# Minibinder design against an Archaeoglobi metal-dependent transcriptional regulator

Target sequence: MERVEEYLEAIYDIQKSGRVARTGDLARILGVKPPSVTEMLSKLKEMGYVDYNPYRGAILTKKGEEIAEKIKRHYRIASNFFKLIGVDEEVAEKLGCELEHHMDDEVANKLSSIIEYRCSGCEREIKRLTCVSDGIYEVVSTPDPELKQGELLRVVGGKAETLKGVRVREEIMVLVLVRKFS

Starting binder: GLQESLEKLRQLIKNGASEEAFMKFLIELMMLVVEIMDQGGEVDLNSPEMLEHPILIIEMQRQIKEMKAAAAQ

Co-folded model of the target and the binder:
């Protein structure tokens, strides 16, 4: 099923760009040999997911399109979940791509509510550096070895630096836990 | 719970777990969050347990990338 979904997603993406999915395009995108693509397209046609002809290419049926749209939604929810909890955008998107085939609608729906509720804990004394207003904050926890527990950060305009002027990298700010100093 | 999830992730990093084991863990983490919500709870994204997960997830992803690069040599 995962392999079927990968093909349907690839065909969907090509169609969305205004083109018809051909064996060569799919072989390149999916990293497989053209005979394997032809074999799978024949199976997808038999399953009712594509209209496929060797001379005209492959177009998703309504049934195939519904599956592809569901997988794309699952990708977005998974990647956004990891972004929300503080994983780098590049890593979060890669994890979403890997996990999109393993989610069902119930899990996806519950996770999307969490995404909408993301700042409910911002009232707590310990906060992510990205969730604080301008001010002076004490580092509680950090993955950056150059930034020590107890060190003071000055936050201005969504950017943070140590009192010595060393800038905290933006990609790690969501991973830095702080509390208001004063 | 989330504390057990965090300890499991620490063990995956320590033991040099496979990509497959890591993906399985990530699915279990998402399922755990869903289970908490289904039981009428809320997930506090600012709890100490939640805040440490991304740090370790990024570290595990880095280890897997390095293992793949070494294998391609």
């Amino acid at each position: 099923m995962e392999r079927v979904e990968e093909y349907l997603e690839a065909i969907y993406d090509i169609q969305k760009s205004g083109r018809v999915a051909r064996t060569g395009d799919l072989a390149r995108i999916l990293g497989v040999k053209p005979p394997s693509v032809t074999e799978m397209l024949s199976k997808l046609k038999e399953m009712g997911y594509v209209d496929y002809n060797p001379y005209r290419g492959a177009i998703l049926t309504k049934k195939g399109e519904e599956i592809a749209e569901k997988i794309k939604r699952h990708y977005r929810i998974a990647s956004n979940f990891f972004k929300l909890i503080g994983v780098d955008e590049e890593v979060a998107e890669k994890l979403g791509c890997e996990l999109e085939h393993h989610m069902d609608d119930e899990v996806a729906n519950k996770l999307s509510s969490i995404i909408e509720y993301r700042c409910s804990g911002c009232e707590r004394e310990i906060k992510r550096l990205t969730c604080v207003s301008d001010g002076i904050y004490e580092v509680v926890s950090t993955p950056d070895p150059e930034l020590k527990q107890g060190e003071l950060l000055r936050v201005v305009g969504g950017k943070a630096e140590t009192l010595k002027g060393v800038r905290v990298r933006e990609e790690i700010m969501v991973l830095v836990l702080v509390r208001k100093f004063s | 719970g989330l504390q057990e999830s965090l300890e499991k992730l620490r063990q995956l990093i320590k033991n040099g777990a496979s990509e497959e084991a890591f993906m399985k863990f990530l699915i279990e983490l998402m399922m755990l969050v869903v289970e908490i919500m289904d039981q009428g709870g809320e997930v506090d994204l600012n709890s100490p347990e939640m805040l440490e997960h991304p740090i370790l997830i990024i570290e595990m992803q880095r280890q897997i990338k390095e293992m793949k690069a070494a294998a391609a040599q």

All structures and effects on binding described here were computed from a model's assessment of the interface, and none was measured.

## Helix 2 and the target's hydrophobic face

Round 1 made the binder edits L29D and V33L. L29 had grazed the target's F81, while V33 lay against F81 and I114. The variant was far less likely to bind, by the model, and had no reliable placement. Burying an aspartate near F81 may have been costly, though the larger leucine could also have crowded the site.

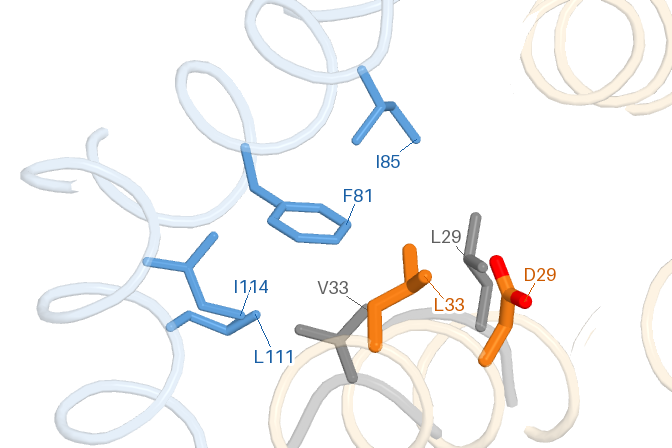
L29D and V33L near F81 and I114, with old side chains gray, new ones orange and target residues blue. Here and below, any dashes link polar atoms that lie close in one sampled model; the discussion ignores those that don't recur across predictions.

Round 2 combined L26V and M37V. L26 had nestled among the target's F82, L95 and L99, and M37 had touched I114. The edits were computed to be strongly unfavorable, leaving the binding position uncertain. Valine is shorter than either original and less suited to helices, so lost reach or stability was plausible.

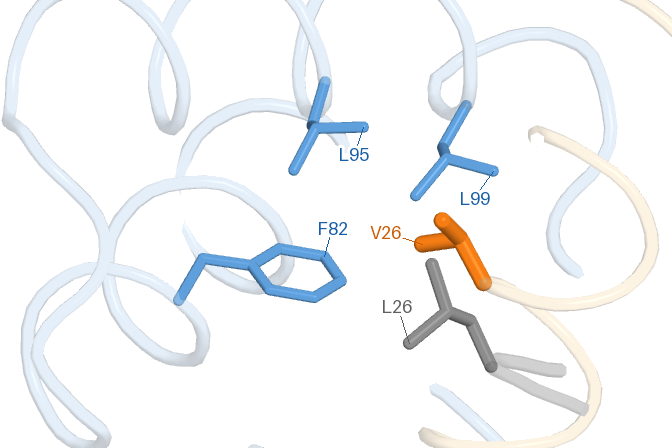
L26V beside the target's F82, L95 and L99.

Round 3 paired L26F, at that same cluster, with I57T, where isoleucine had met the target's V87. The pair was much inferior by the score, and no convincing complex emerged. The ring may have been too bulky, or threonine too polar for V87.

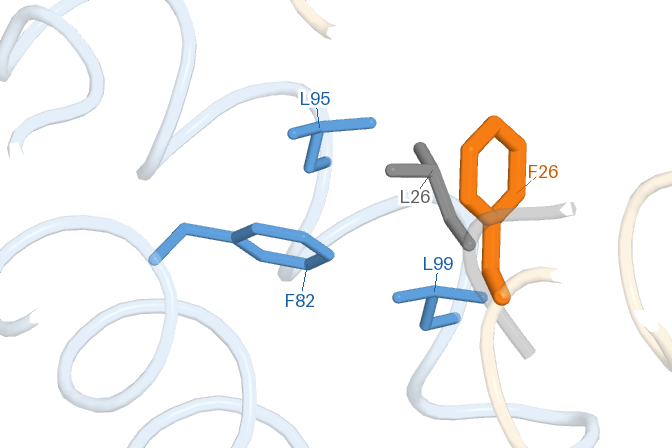
L26F with target residues F82, L95 and L99.

## Helix 3 and the preceding loop

Round 4 introduced V43N and I58V. V43, in the binder's loop, had no consistent target partner, and I58 rested on the target's V87. Binding was predicted to be much weaker, with no dependable docking. Removing one methyl group seemed too little to explain this, so asparagine may have disturbed the loop.

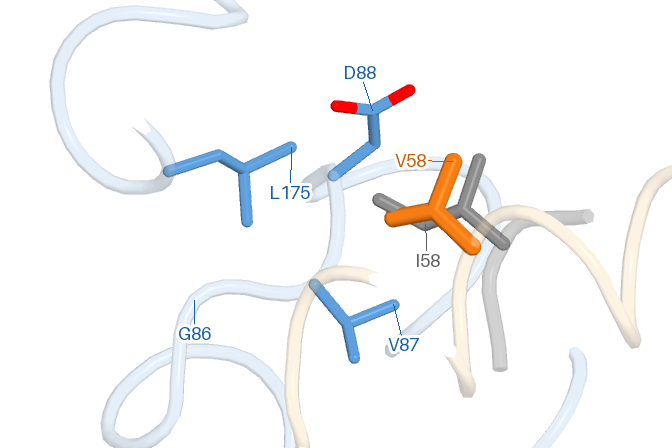
I58V, overlaid on the parent pose, near the target's V87 and D88.

Round 5 tried L26Q and P54I. L26 had contacted the target's F82, L95 and L99, while P54 sat against I85, G86, V87 and L175. The modelled interface deteriorated. The binder shifted, with Q26 losing L95 and I54 losing L175. A polar amide probably suited the oily cluster poorly, although the two edits could not be separated.

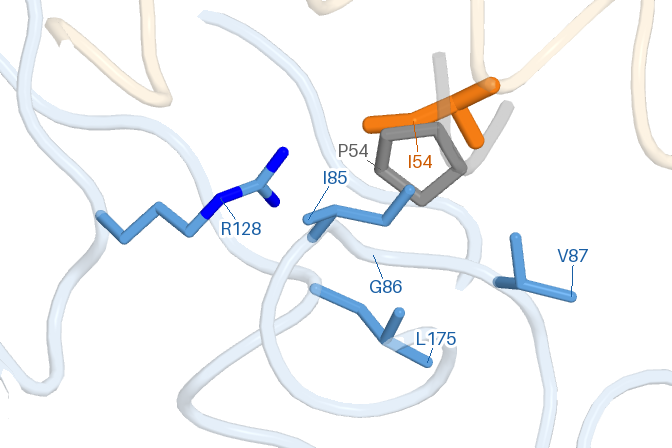
P54I beside the target's I85, G86, V87 and L175.

Round 6 brought M37F and Q61I, replacing residues that had touched the target's I114 and V91, respectively. Predicted binding was about the same, and the parent sequence was retained. F37 still met I114 and I61 moved to L95, but binder residues I57 and I58 left V87, and L26 left L95. The added hydrophobicity apparently just redistributed the packing.

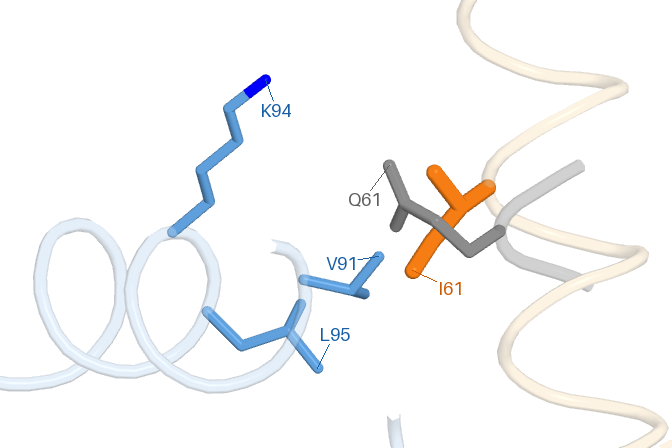
Q61I near the target's V91, K94 and L95.

Round 7 made E42D and L51I. E42 had hydrogen-bonded to the target's Y117, and L51 had leaned on R128 and L177. The variant was far less likely to bind, by the model, which could not place it with confidence. Both edits were chemically conservative, but aspartate's shorter reach or isoleucine's branching may have mattered.

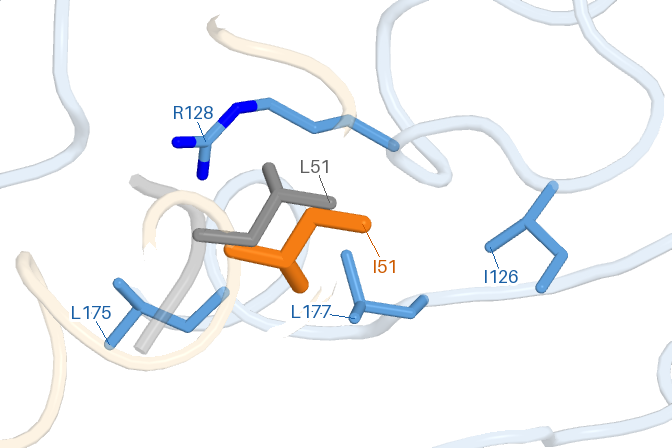
L51I, overlaid on the parent pose, near the target's R128 and L177.

Round 8 combined F22I, I27V and L45G. F22 had touched the target's L95, I27 its L99 and H102, and L45 its L84 and R118. The set was computed to be highly unfavorable and gave no trustworthy arrangement. All three edits removed hydrophobic bulk, and glycine probably loosened the loop too.

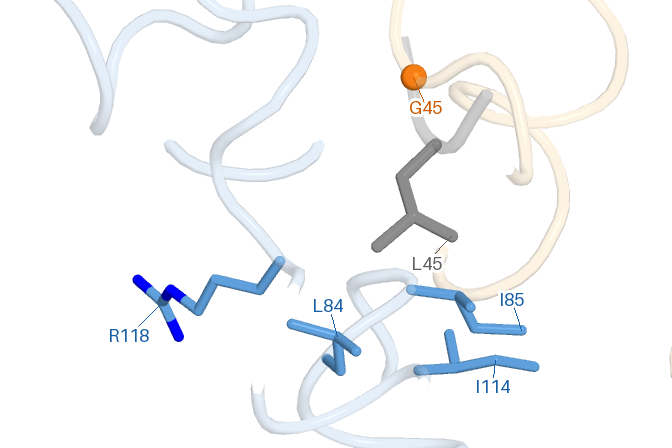
L45G, overlaid on the parent pose, near the target's L84 and R118.

## Contacts around target residues 81–99

Round 9 introduced L29F, I58R and K65R. L29 had only brushed the target's F81, I58 had lain on V87, and K65 had no regular partner. The variant was predicted to bind more tightly and became the parent sequence. F29 reached both F81 and I85, R58 formed a salt bridge with D88, and R65 remained unengaged. The binder's loop also gained contacts, L45 with the target's L177 and N46 with L175. Fuller packing and charge pairing were both plausible contributors.

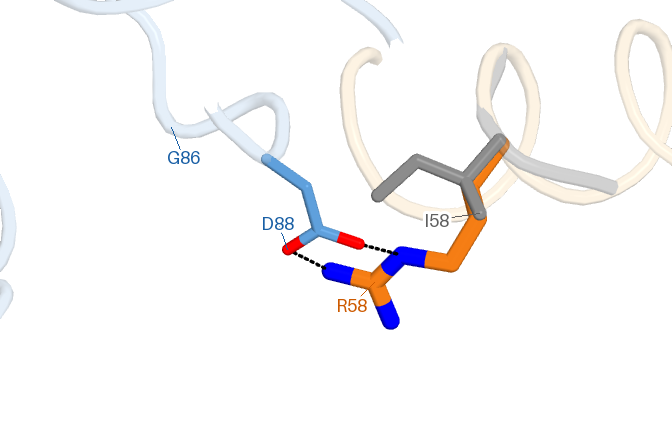
I58R near the target's G86 and D88, with the old binder overlaid on the new pose.

Round 10 tested M23F, I27N and R58F. M23 had contacted the target's E98 and L99, I27 its L99, and R58 its D88. The modelled interface deteriorated sharply. F23 kept only E98, N27 scarcely reached L99, and F58 exchanged the salt bridge for contact with L175. The recently gained loop contacts also vanished. Thinner coverage of L99 may have added to these losses.

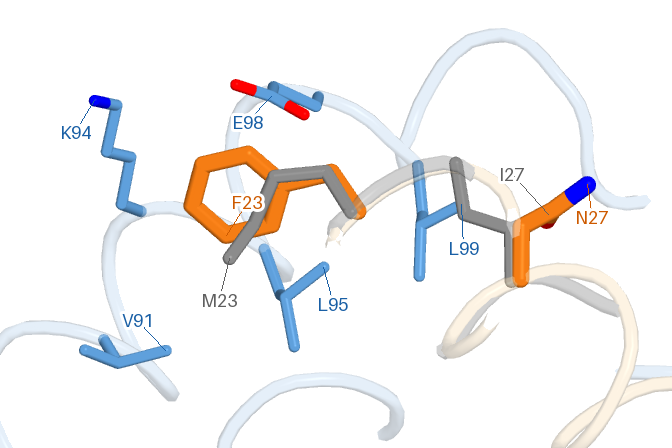
M23F and I27N near the target's L95, E98 and L99, with the old binder overlaid on the new pose.

## The binder's loop and neighboring helix 3 positions

Round 11 made E19Q, M50W and L51Y. E19 had sat near the target's similarly charged E98, M50 against I85, and L51 against L175. The result was inferior by the score. Q19 hydrogen-bonded to E98 and W50 kept I85, but Y51 found no lasting partner. The binder moved, and its L45 lost the target's L84, R128 and L177. The larger rings may have displaced the loop, outweighing any relief of repulsion.

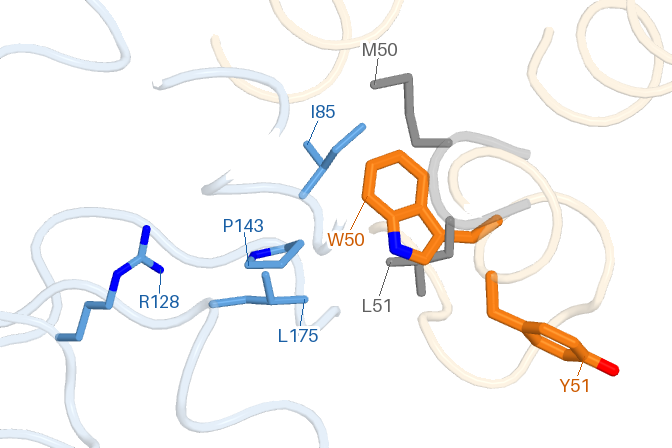
M50W and L51Y near the target's I85, R128 and L175.

Round 12 paired F29W with L45H. F29 had covered the target's F81 and I85, while L45 touched L84 and L177 and hydrogen-bonded through its backbone to R128. Much weaker binding was predicted, without a credible bound position. Tryptophan may have overfilled its site, or histidine may have been too polar to replace leucine.

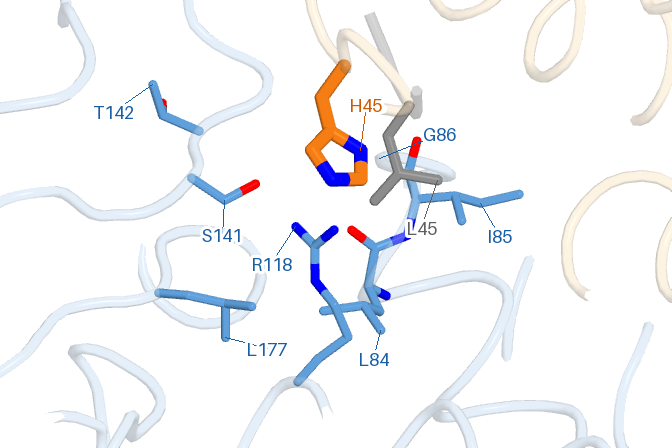
L45H near the target's L84, R118 and L177.

Round 13 tried L51T and P54R. L51 had contacted the target's L175, and P54 its G86 and V87. The variant was about equally likely to bind, by the model, and was not adopted. T51 made no persistent contact, while R54 kept proline's partners and hydrogen-bonded to the backbone of I85. As the binder shifted, its D38 lost a salt bridge with the target's K110, so gains and losses may have cancelled.

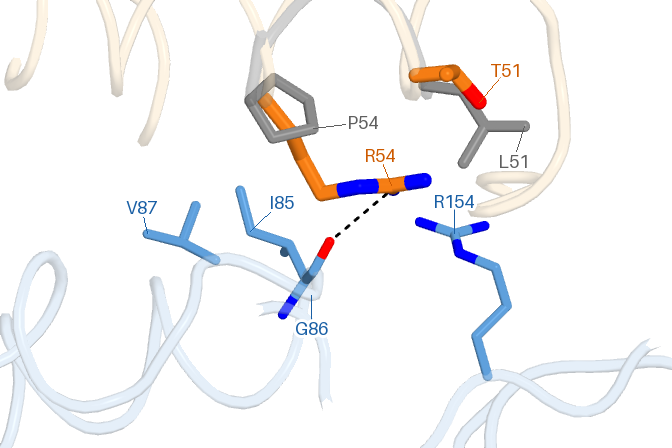
L51T and P54R near the target's I85, G86 and V87, with the old binder overlaid on the new pose.

## Helices 2 and 3 across the target surface

Round 14 combined M23K and P54Q. M23 had lain against the target's E98 and L99, and P54 against G86 and V87. The modelled interface improved, and both edits entered the parent sequence. K23 met L95, despite the target's positive K94 nearby, and Q54 met I85. The binder settled differently, bringing L26 to V87, I27 to L95 and M30 to L99, and taking E19 away from E98. The new contacts of the edited residues did not explain the gain by themselves, so it may have come from this repositioning.

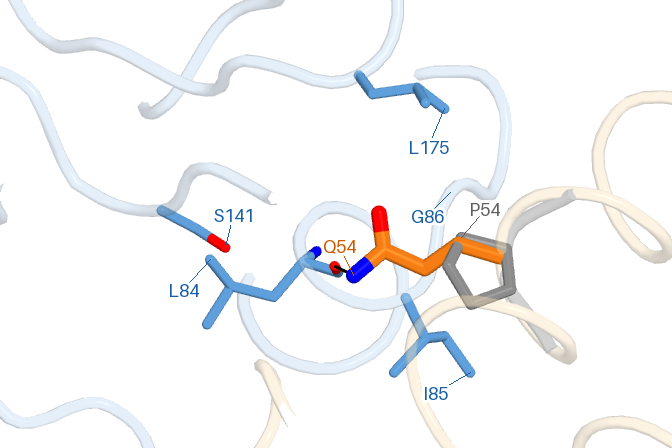
P54Q near the target's I85 and G86, with the old binder overlaid on the new pose.

Round 15 introduced M30W, L45F and R58Y. M30 had touched the target's F81, F82, L99 and L111, and L45 its L84 and I114. R58 by then lay on G86 and L175, near the positive R128. The edits were computed to be unfavorable. W30 added A78 and M103, F45 traded I114 for F81, and Y58 reached L152 and F181 and hydrogen-bonded to E138. However, the binder's V34 lost L111, and D38 lost its salt bridge to K110. The extra bulk may have disturbed helix 2's seating.

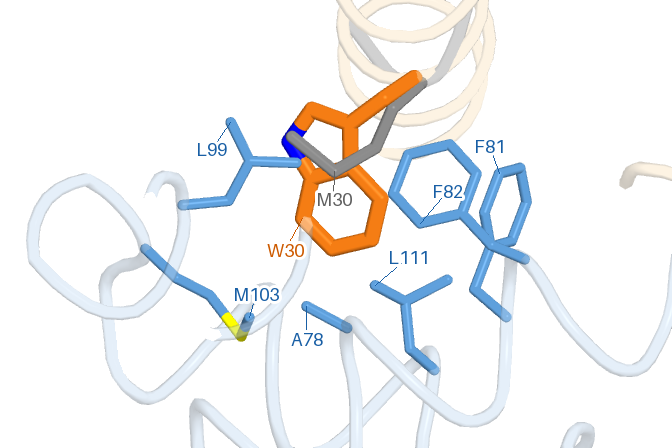
M30W among the target's F81, F82, L99 and L111, with the old binder overlaid on the new pose.

Round 16 made M37E and R58E. M37 had rested on the target's K110 and I114, and R58 on G86 and L175, close to R128. The pair was level with the parent sequence by the score and was not kept. E37 retained I114 and formed a salt bridge with R118, while E58 touched V87 and hydrogen-bonded to the backbone of D88. The binder shifted, with I27 losing L95 and V34 losing V107, which perhaps offset the polar gains.

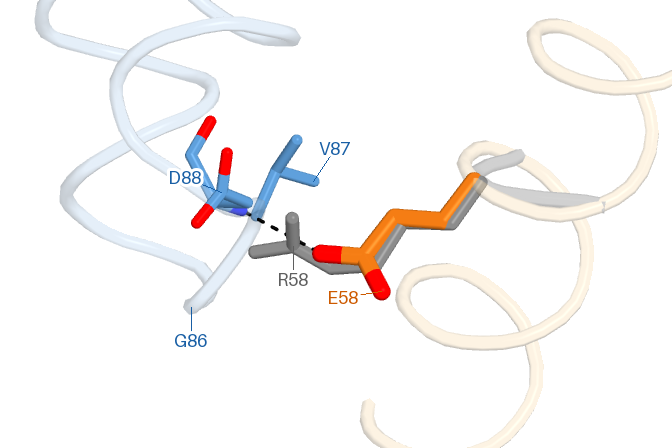
R58E near the target's G86, V87 and D88, with the old binder overlaid on the new pose.

## What the predictions favored

The best design came from round 14 and carried M23K, L29F, P54Q, I58R and K65R. It had a confidently modelled interface and was predicted to bind far more tightly than the starting binder.

Final sequence: GLQESLEKLRQLIKNGASEEAFKKFLIEFMMLVVEIMDQGGEVDLNSPEMLEHQILIREMQRQIREMKAAAAQ

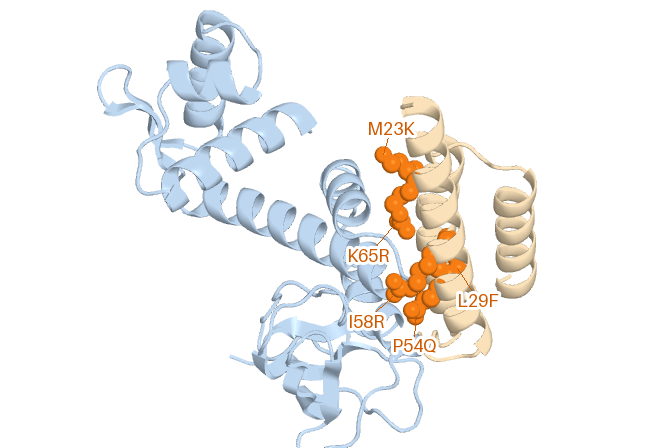
The final complex, with the target pale blue, the binder pale orange and side chains that differ from the start as orange spheres.

Because edits always came in groups, preferences at single positions remained inferences. The predictions favored a hydrophobic helix 2 against the target's F81, F82, I85, L95, L99 and L111. This meant leucine at binder position 26, phenylalanine at 29, methionine at 30, and aliphatic residues at 27, 33 and 34. The binder's L45 covered the target's L84 and I114, and every variant replacing L26 or L45 fared worse.

Polar and charged side chains suited the margins. The binder's D38 paired with the target's K110, and Q61 hydrogen-bonded to the backbone of G86 and D88. The salt bridge to D88 ultimately came from R65 rather than R58. Long polar residues were accommodated at binder positions 23, 37, 54 and 58.

The predictions argued against shortening the central hydrophobic side chains or making them polar, and against tryptophan at binder positions 29, 30 and 50 or aromatic rings at 58, at least in the combinations tried. Added contacts tended not to help when existing packing was lost elsewhere.